# A minibinder interface with a VCBS repeat-containing protein

The starting design is a helical minibinder of 79 residues that lies against a VCBS repeat-containing protein from Sphingomonadales, mainly through its third helix. All structures and binding effects described here are computed, and none has been measured.

Starting design: NPEFERLAKRFPETVEELLEKLGDPETPPEELEGLVAELVEIVAEAKEEAGDSKRERNLATVFQQIAIQLAERVAIRNQ

Target sequence: MIATMVLALFGQAASAPAQLPHGVLYDYYEAAQMCDGMGALGELTIYPEFAQLVDLNGDGVPDVIVDYAGLSCSGGASLYAAGSSGYPLKIYLGGATELEPAYETAVRGWSLLDTPDGPALELVTAGGSACGTANRSQSCSFQLSWYRNGFMEGPRRAAR

Co-folded model of the target and the binder:
């Protein structure tokens, strides 16, 4: 309902590239809608880590890293989690009008890296055969960086 | 609460205007700052009008975070 009203009111953002991606607006409204589902207990807190601005593709327009670990709803301790995989992480390119993120996964953690080729992310995800760990509890890690038209995942390896 | 609903309608309308103006490189810095100030006022009024309604407080929290995000983008643009 709230998300539908936001779409109708924004009317497809007809101007030149928007400075705040439409998908981020949906993530904010979705956070409230999910927490409202907790009824009388549901008090929403949004921490600064929820949406962070970084120019990841070098075009001078800040992109947005949305990390659902930055959300809290009273009465819903695991409401925003993706089970044992951690929390949703979404990356939106600055100026994007489409609702879909340019990259989306579940992470147990992440950090921003300065590399010679520009900013990149180090992502920590559930373990397993993808990175040669014995089980899910031994996490994988890999780098995520922008290359030409999209984000590229580096090789996965066992995380420390 | 009809006053909260008026604010909840006005907020996304003001966000849309700010996004359009941000997309125009000719928009003067003071016009962008004026729209940010309008969003901040709507947030303050929405928080006051929400009172004990958790649904309305949660939406006002969302408004605040969107306003902060847009204020940061205006500051980056105007630096």

Early in helix 3, binder K54, R55, R57 and N58 meet the target stretch from D36 to L44. Further along, binder V62, F63 and I66 rest on the target helix bearing L25, Y28 and Y29, while binder Q69 and R73 reach target L20 and L53. Helix 1 adds contacts with target L9, F10, Q19 and L20. Each candidate carries mutations in the binder and is compared with the reference, the best design so far, from which it is made.

## Helix 1 and the middle of helix 3

Taken alone, E to R at position 16 is predicted to make binding far weaker than in the reference. Binder E16 lies against target F10, whereas the arginine candidate cannot be placed reliably on the target. The mutation reverses the charge and lengthens the side chain, but the contacts do not show which matters.

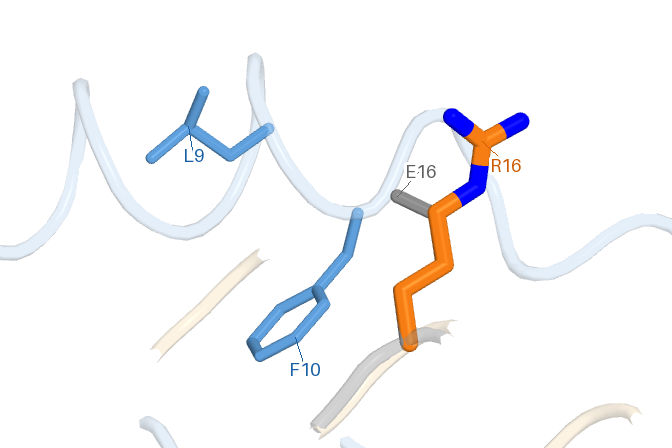
E to R at position 16, overlaid on the earlier pose near target L9 and F10, with the old side chain gray, the new one orange and target residues blue. Dashes in these pictures mark polar contacts in a single prediction; the discussion ignores those that don't recur across predictions.

The candidate with I to V at position 66 shows a loss of predicted affinity. Isoleucine spans target L25, Y28 and Y29; valine, one carbon smaller, no longer reaches Y29. The binder shifts, gaining a contact with target E43 but giving up others with L9, Q19 and L53. The larger side chain probably fills this hydrophobic site better.

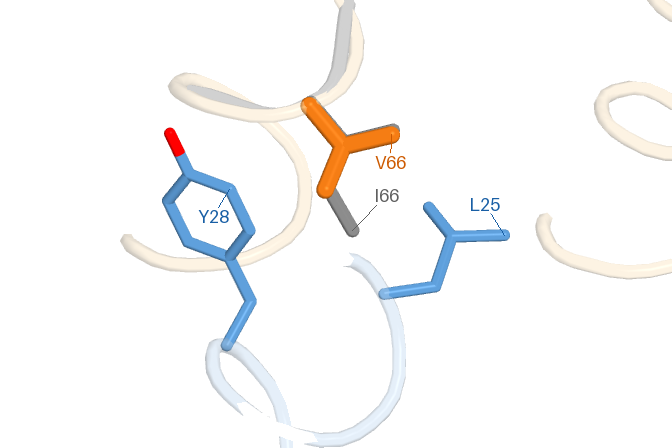
I to V at position 66 beside target L25 and Y28, with the old binder overlaid on the new pose.

With V to E at position 62, the modelled association seems to deteriorate sharply. Valine sits against target Y28 and Y29, and with glutamate no dependable arrangement emerges. A likely reason is the cost of stripping water from a carboxylate to bury it against aromatic rings.

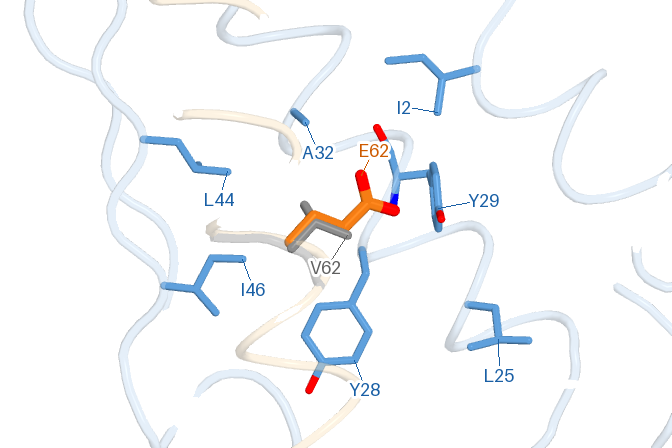
V to E at position 62, overlaid on the earlier pose among target L25, Y28, Y29 and A32.

## The ends of helix 3 and their neighbours

When N to R at position 58 is introduced into the reference, predicted binding declines steeply. Asparagine hydrogen bonds to target D36 and to the backbone of G42 and L44, while the arginine candidate has no credible placement. Although arginine could in principle pair with an aspartate, it is probably too long to reproduce this compact network.

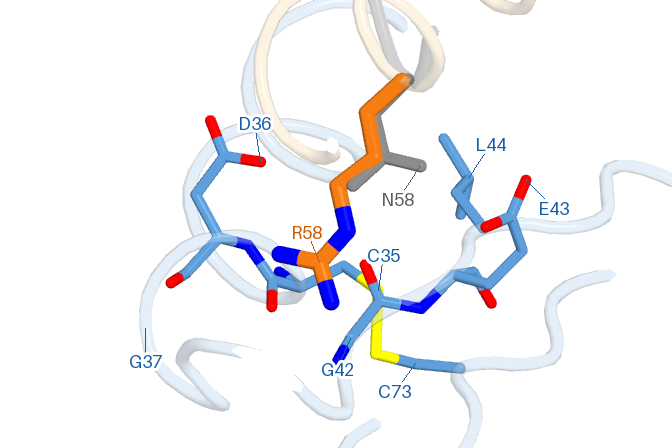
N to R at position 58, overlaid on the earlier pose near target D36, G42, E43 and L44.

On its own, I to F at position 76 is predicted to tighten binding. Isoleucine only grazes target L53 and P62, whereas phenylalanine settles against P62, plausibly because an aromatic face pairs well with a proline ring. The binder also moves, parting its L22 from target Q19 and its Q69 and L70 from target L20. This candidate becomes the reference.

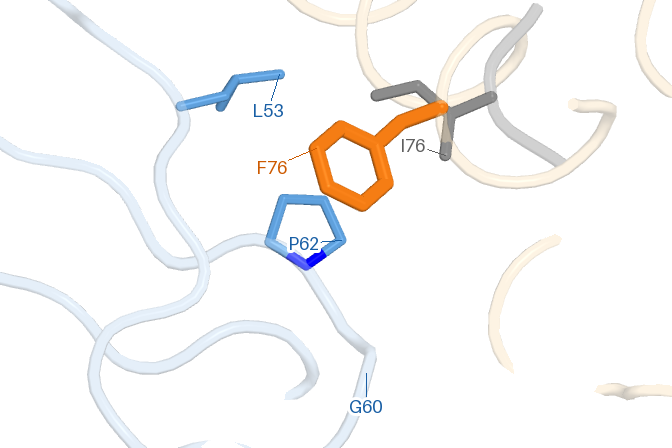
I to F at position 76, with target L53, G60 and P62.

The candidate combining E to L at position 13, E to Q at position 16, R to Y at position 55 and Q to D at position 69 shows a large loss of predicted affinity. In the reference, binder E13 has no stable partner, E16 touches target Q19, R55 lies on target D36, and Q69 hydrogen bonds to target Y28. The candidate yields no trustworthy complex. Aspartate may be poorly suited to the largely nonpolar surroundings of position 69, but the mutations cannot be separated here.

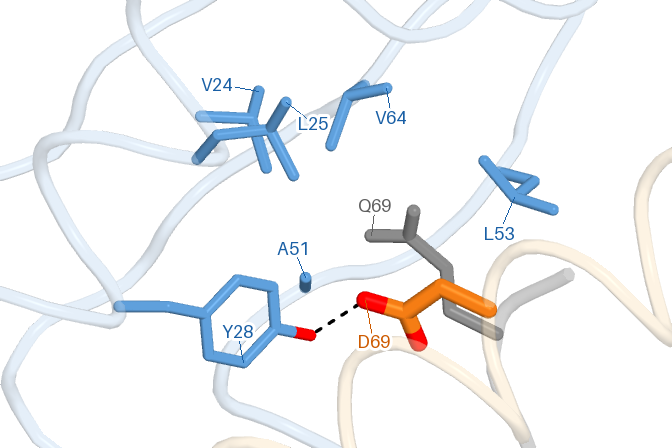
Q to D at position 69, with target V24, L25, Y28 and L53.

With N to I at position 58, the computed association seems to deteriorate greatly, and the binder's placement becomes uncertain. An isoleucine side chain cannot form the hydrogen bonds that asparagine makes with target D36, G42 and L44. Together with the arginine result, this suggests that the site needs a residue both small and polar.

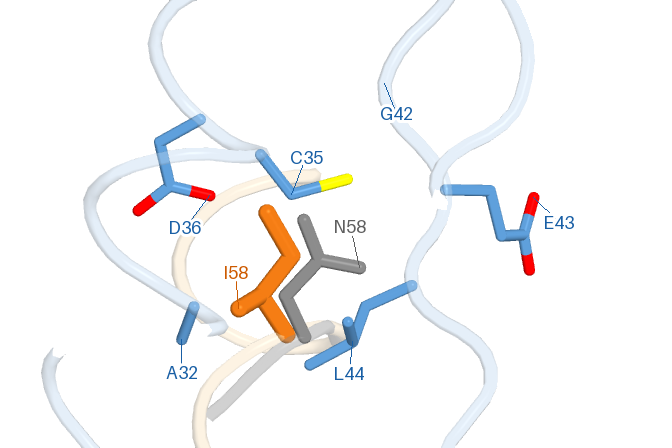
N to I at position 58, overlaid on the earlier pose near target D36, G42 and L44.

When E to D at position 16 enters the reference, predicted binding falls markedly. Glutamate touches target Q19, but the shorter aspartate finds no lasting partner. The binder shifts, separating its R73 from target L53 and its F76 from target P62. Keeping the negative charge is apparently insufficient in this background.

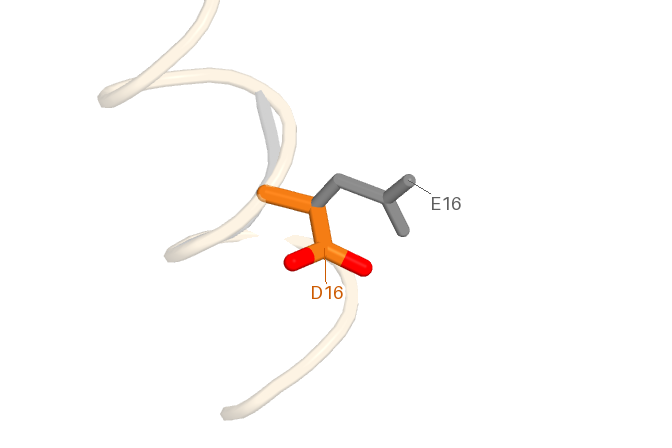
E to D at position 16, with the old binder overlaid on the new pose and no target residue near enough to draw.

Taken alone, R to Y at position 55 is expected to weaken binding considerably. Tyrosine still rests on target D36, and the shifted binder even adds contacts with target L20 and Y28. The contacts therefore do not explain the loss, though removing a positive charge beside an aspartate is a plausible cause.

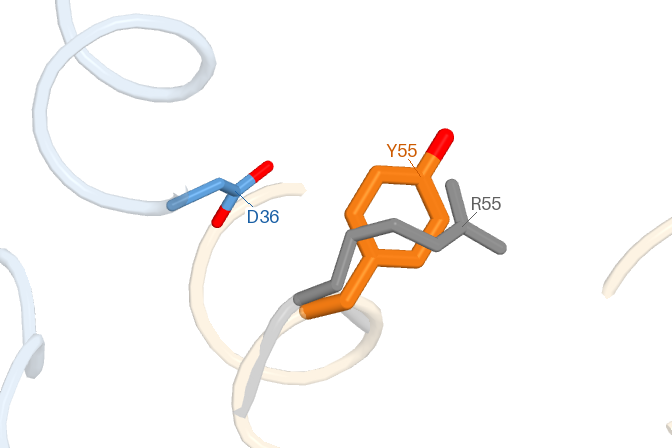
R to Y at position 55 beside target D36, with the old binder overlaid on the new pose.

Combining F to S at position 11, K to Y at position 54, R to N at position 55 and I to A at position 66 gives a large predicted loss of affinity. Beforehand, binder F11 brushes target Y29, K54 hydrogen bonds to the backbone of target A40, R55 meets target D36, and I66 covers target L25, Y28 and Y29. Afterwards, no reliable complex is found. The loss agrees with earlier results at positions 55 and 66, but cannot be assigned to any one mutation.

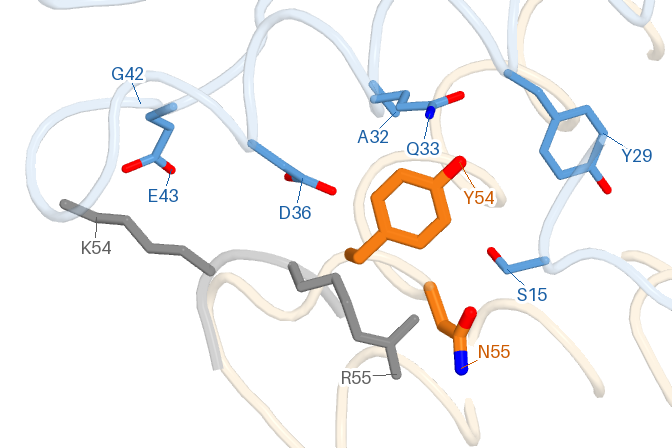
K to Y at position 54 and R to N at position 55, overlaid on the earlier pose near target D36, G42 and E43.

With K to V at position 9, F to I at position 63, Q to M at position 65 and Q to L at position 69, the modelled association seems much poorer. Position 9 has no regular contact before or after. Binder I63 loses phenylalanine's contact with target Y29, while M65 keeps glutamine's contacts with target Y28 and I46. Binder L69 trades a hydrogen bond to target Y28 for packing against L20, Y28, A51 and L53. The pose changes, and the individual effects remain confounded.

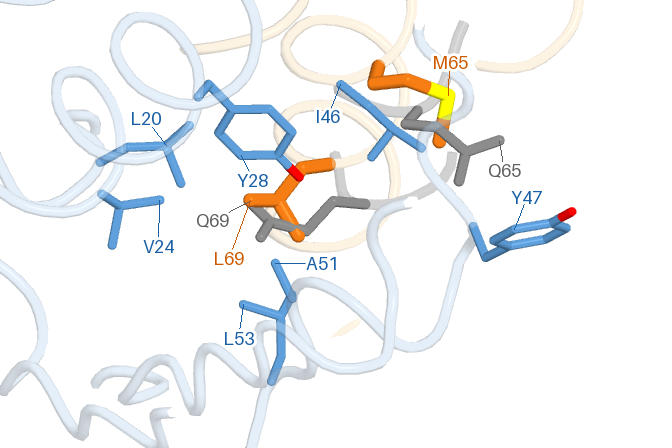
Q to L at position 69 and Q to M at position 65, with target L20, Y28, I46 and L53.

When R to M at position 55 is introduced, predicted binding declines. Methionine maintains the contact with target D36, and the binder shifts to add interactions with target Q19 and L20. Both methionine and tyrosine thus reach the aspartate yet fall short of arginine, which supports a role for its charge.

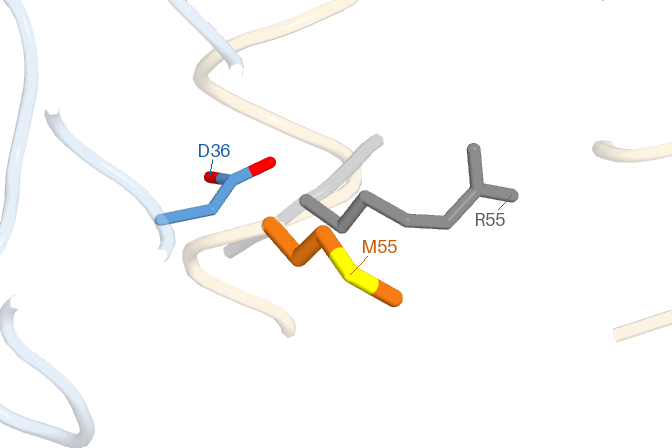
R to M at position 55 beside target D36.

By itself, Q to L at position 69 is predicted to strengthen binding. The hydrogen bond to target Y28 gives way to nonpolar contact with Y28 and L53, and binder R73 moves from target L53 to P62 as the pose adjusts. This patch appears to prefer a hydrophobic partner. The earlier loss in the candidate containing this leucine therefore probably arises from its accompanying mutations. Binder L69 joins F76 in the new reference.

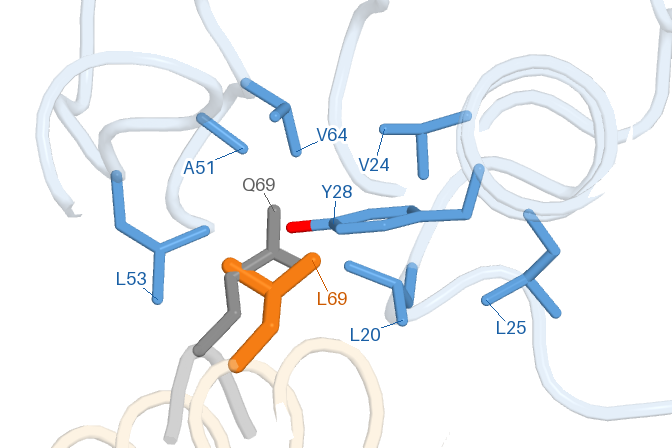
Q to L at position 69, with target L20, Y28, A51 and L53.

## Across the face of helices 1 and 3

The candidate with E to D at position 16, L to N at position 19, F to W at position 63 and F to I at position 76 shows a gain in predicted affinity. Binder N19 keeps leucine's contact with target L20, hydrogen bonds to its backbone and also touches target Q19. Binder W63 adds a hydrogen bond to the existing packing on target Y29, and the restored I76 reaches target L53 as well as P62. Elsewhere, binder V15 meets target L25, and R73 bonds to the backbone of target A18.

The new hydrogen bonds may contribute, but no mutation is isolated. Position 16 now lacks a stable contact with either side chain, which may explain why the previously harmful aspartate is accommodated; its cost could also simply be outweighed. All four mutations are carried forward.

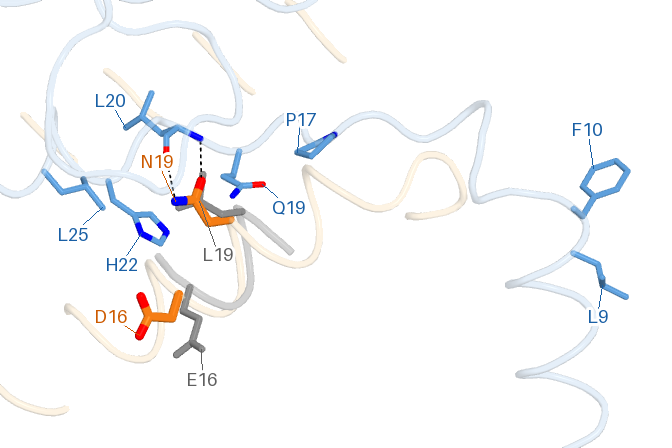
L to N at position 19 and E to D at position 16, with target F10, Q19, L20 and L25.

With V to Y at position 62, the computed association seems to deteriorate severely. Tyrosine retains target Y28 and Y29 and reaches A32, but target Y29 loses its contact with binder L59 and its hydrogen bond to W63. Binder V15 also leaves target L25. The ring probably crowds its neighbours, so this site appears to reject bulk as well as negative charge.

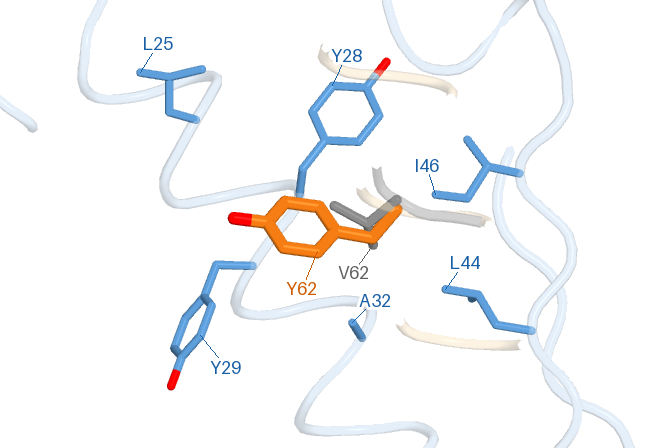
V to Y at position 62 among target Y28, Y29, A32 and L44.

When K to V at position 54 is introduced, predicted binding holds about steady. Lysine hydrogen bonds to the backbone of target A40 and lies along A40 to E43, whereas valine only touches A40. Binder T61 also loses target L44. These contacts seem to add little overall, perhaps because the lysine is flexible and exposed. The reference keeps K54.

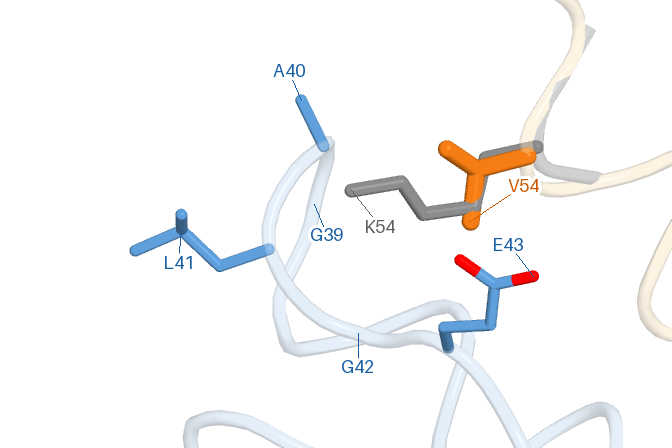
K to V at position 54 beside the target loop from G39 to E43.

Taken alone, Q to I at position 65 is predicted to give far looser binding. Glutamine lies against target Y28 and I46, and the isoleucine candidate has no convincing placement. A side chain branched close to the backbone may fit poorly here, although no new contacts are available to confirm this.

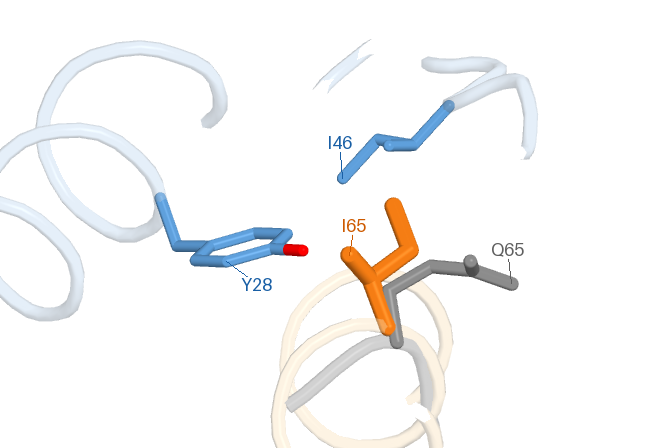
Q to I at position 65, overlaid on the earlier pose beside target Y28 and I46.

The candidate with R to V at position 73 roughly matches the reference in predicted affinity. Arginine bonds to the backbone of target A18 and touches P62, while valine rests on target L53 instead. The new hydrophobic contact may offset those lost, or the position may contribute little. Binder R73 is retained.

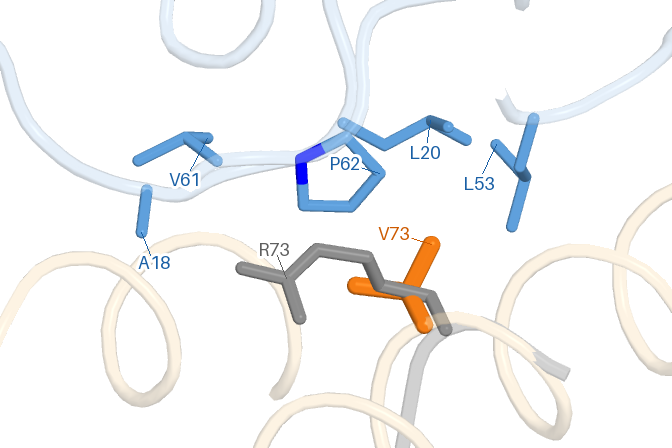
R to V at position 73, with target A18, L53 and P62.

With I to N at position 66, the modelled association seems to weaken drastically. Isoleucine covers target L25, Y28 and Y29, and with asparagine the binder cannot be positioned with confidence. A polar amide is probably costly to bury at a site where even valine falls short.

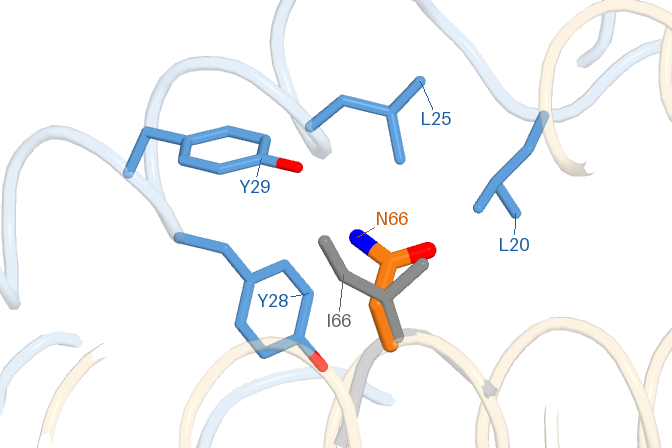
I to N at position 66, overlaid on the earlier pose near target L25, Y28 and Y29.

## The interface as a whole

The best design overall is the candidate that combines mutations at positions 16, 19, 63 and 76. It differs from the start by E to D at position 16, L to N at position 19, F to W at position 63 and Q to L at position 69, position 76 having returned to isoleucine. Its predicted binding is far better than that of the start, and its interface is modelled with confidence.

Final design: NPEFERLAKRFPETVDELNEKLGDPETPPEELEGLVAELVEIVAEAKEEAGDSKRERNLATVWQQIAILLAERVAIRNQ

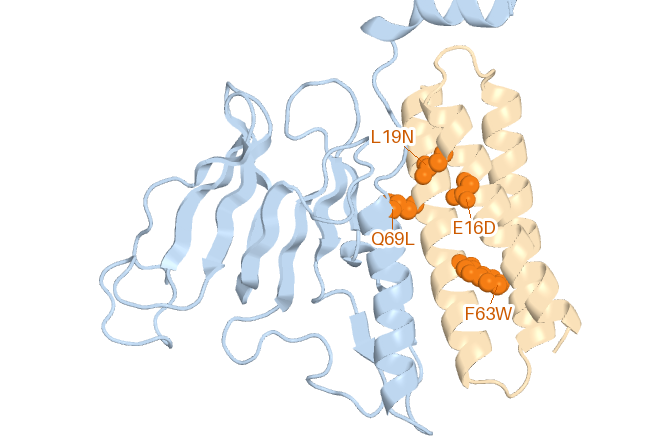
The final complex, with the target pale blue, the binder pale orange and side chains that differ from the start as orange spheres.

The predictions favor a closely fitted hydrophobic face on helix 3 against target L25, Y28, Y29 and L53: compact valine at binder position 62, isoleucine at 66 and leucine at 69, flanked by glutamine at 65. Near target D36 they favor polar chemistry, with asparagine at binder position 58 for its hydrogen bonds and arginine at 55, probably for its charge. Binder N19 and W63 combine packing with hydrogen bonding, but are supported only as part of a group. Position 76 accommodates phenylalanine or isoleucine depending on the background, and positions 54 and 73 each tolerate valine.

The predictions disfavor negative charge or bulk at binder position 62, smaller or polar residues at 66, isoleucine at 65, long or nonpolar residues at 58, and neutral replacements at 55. Position 16 also calls for caution, since both single mutations there sharply lower predicted binding.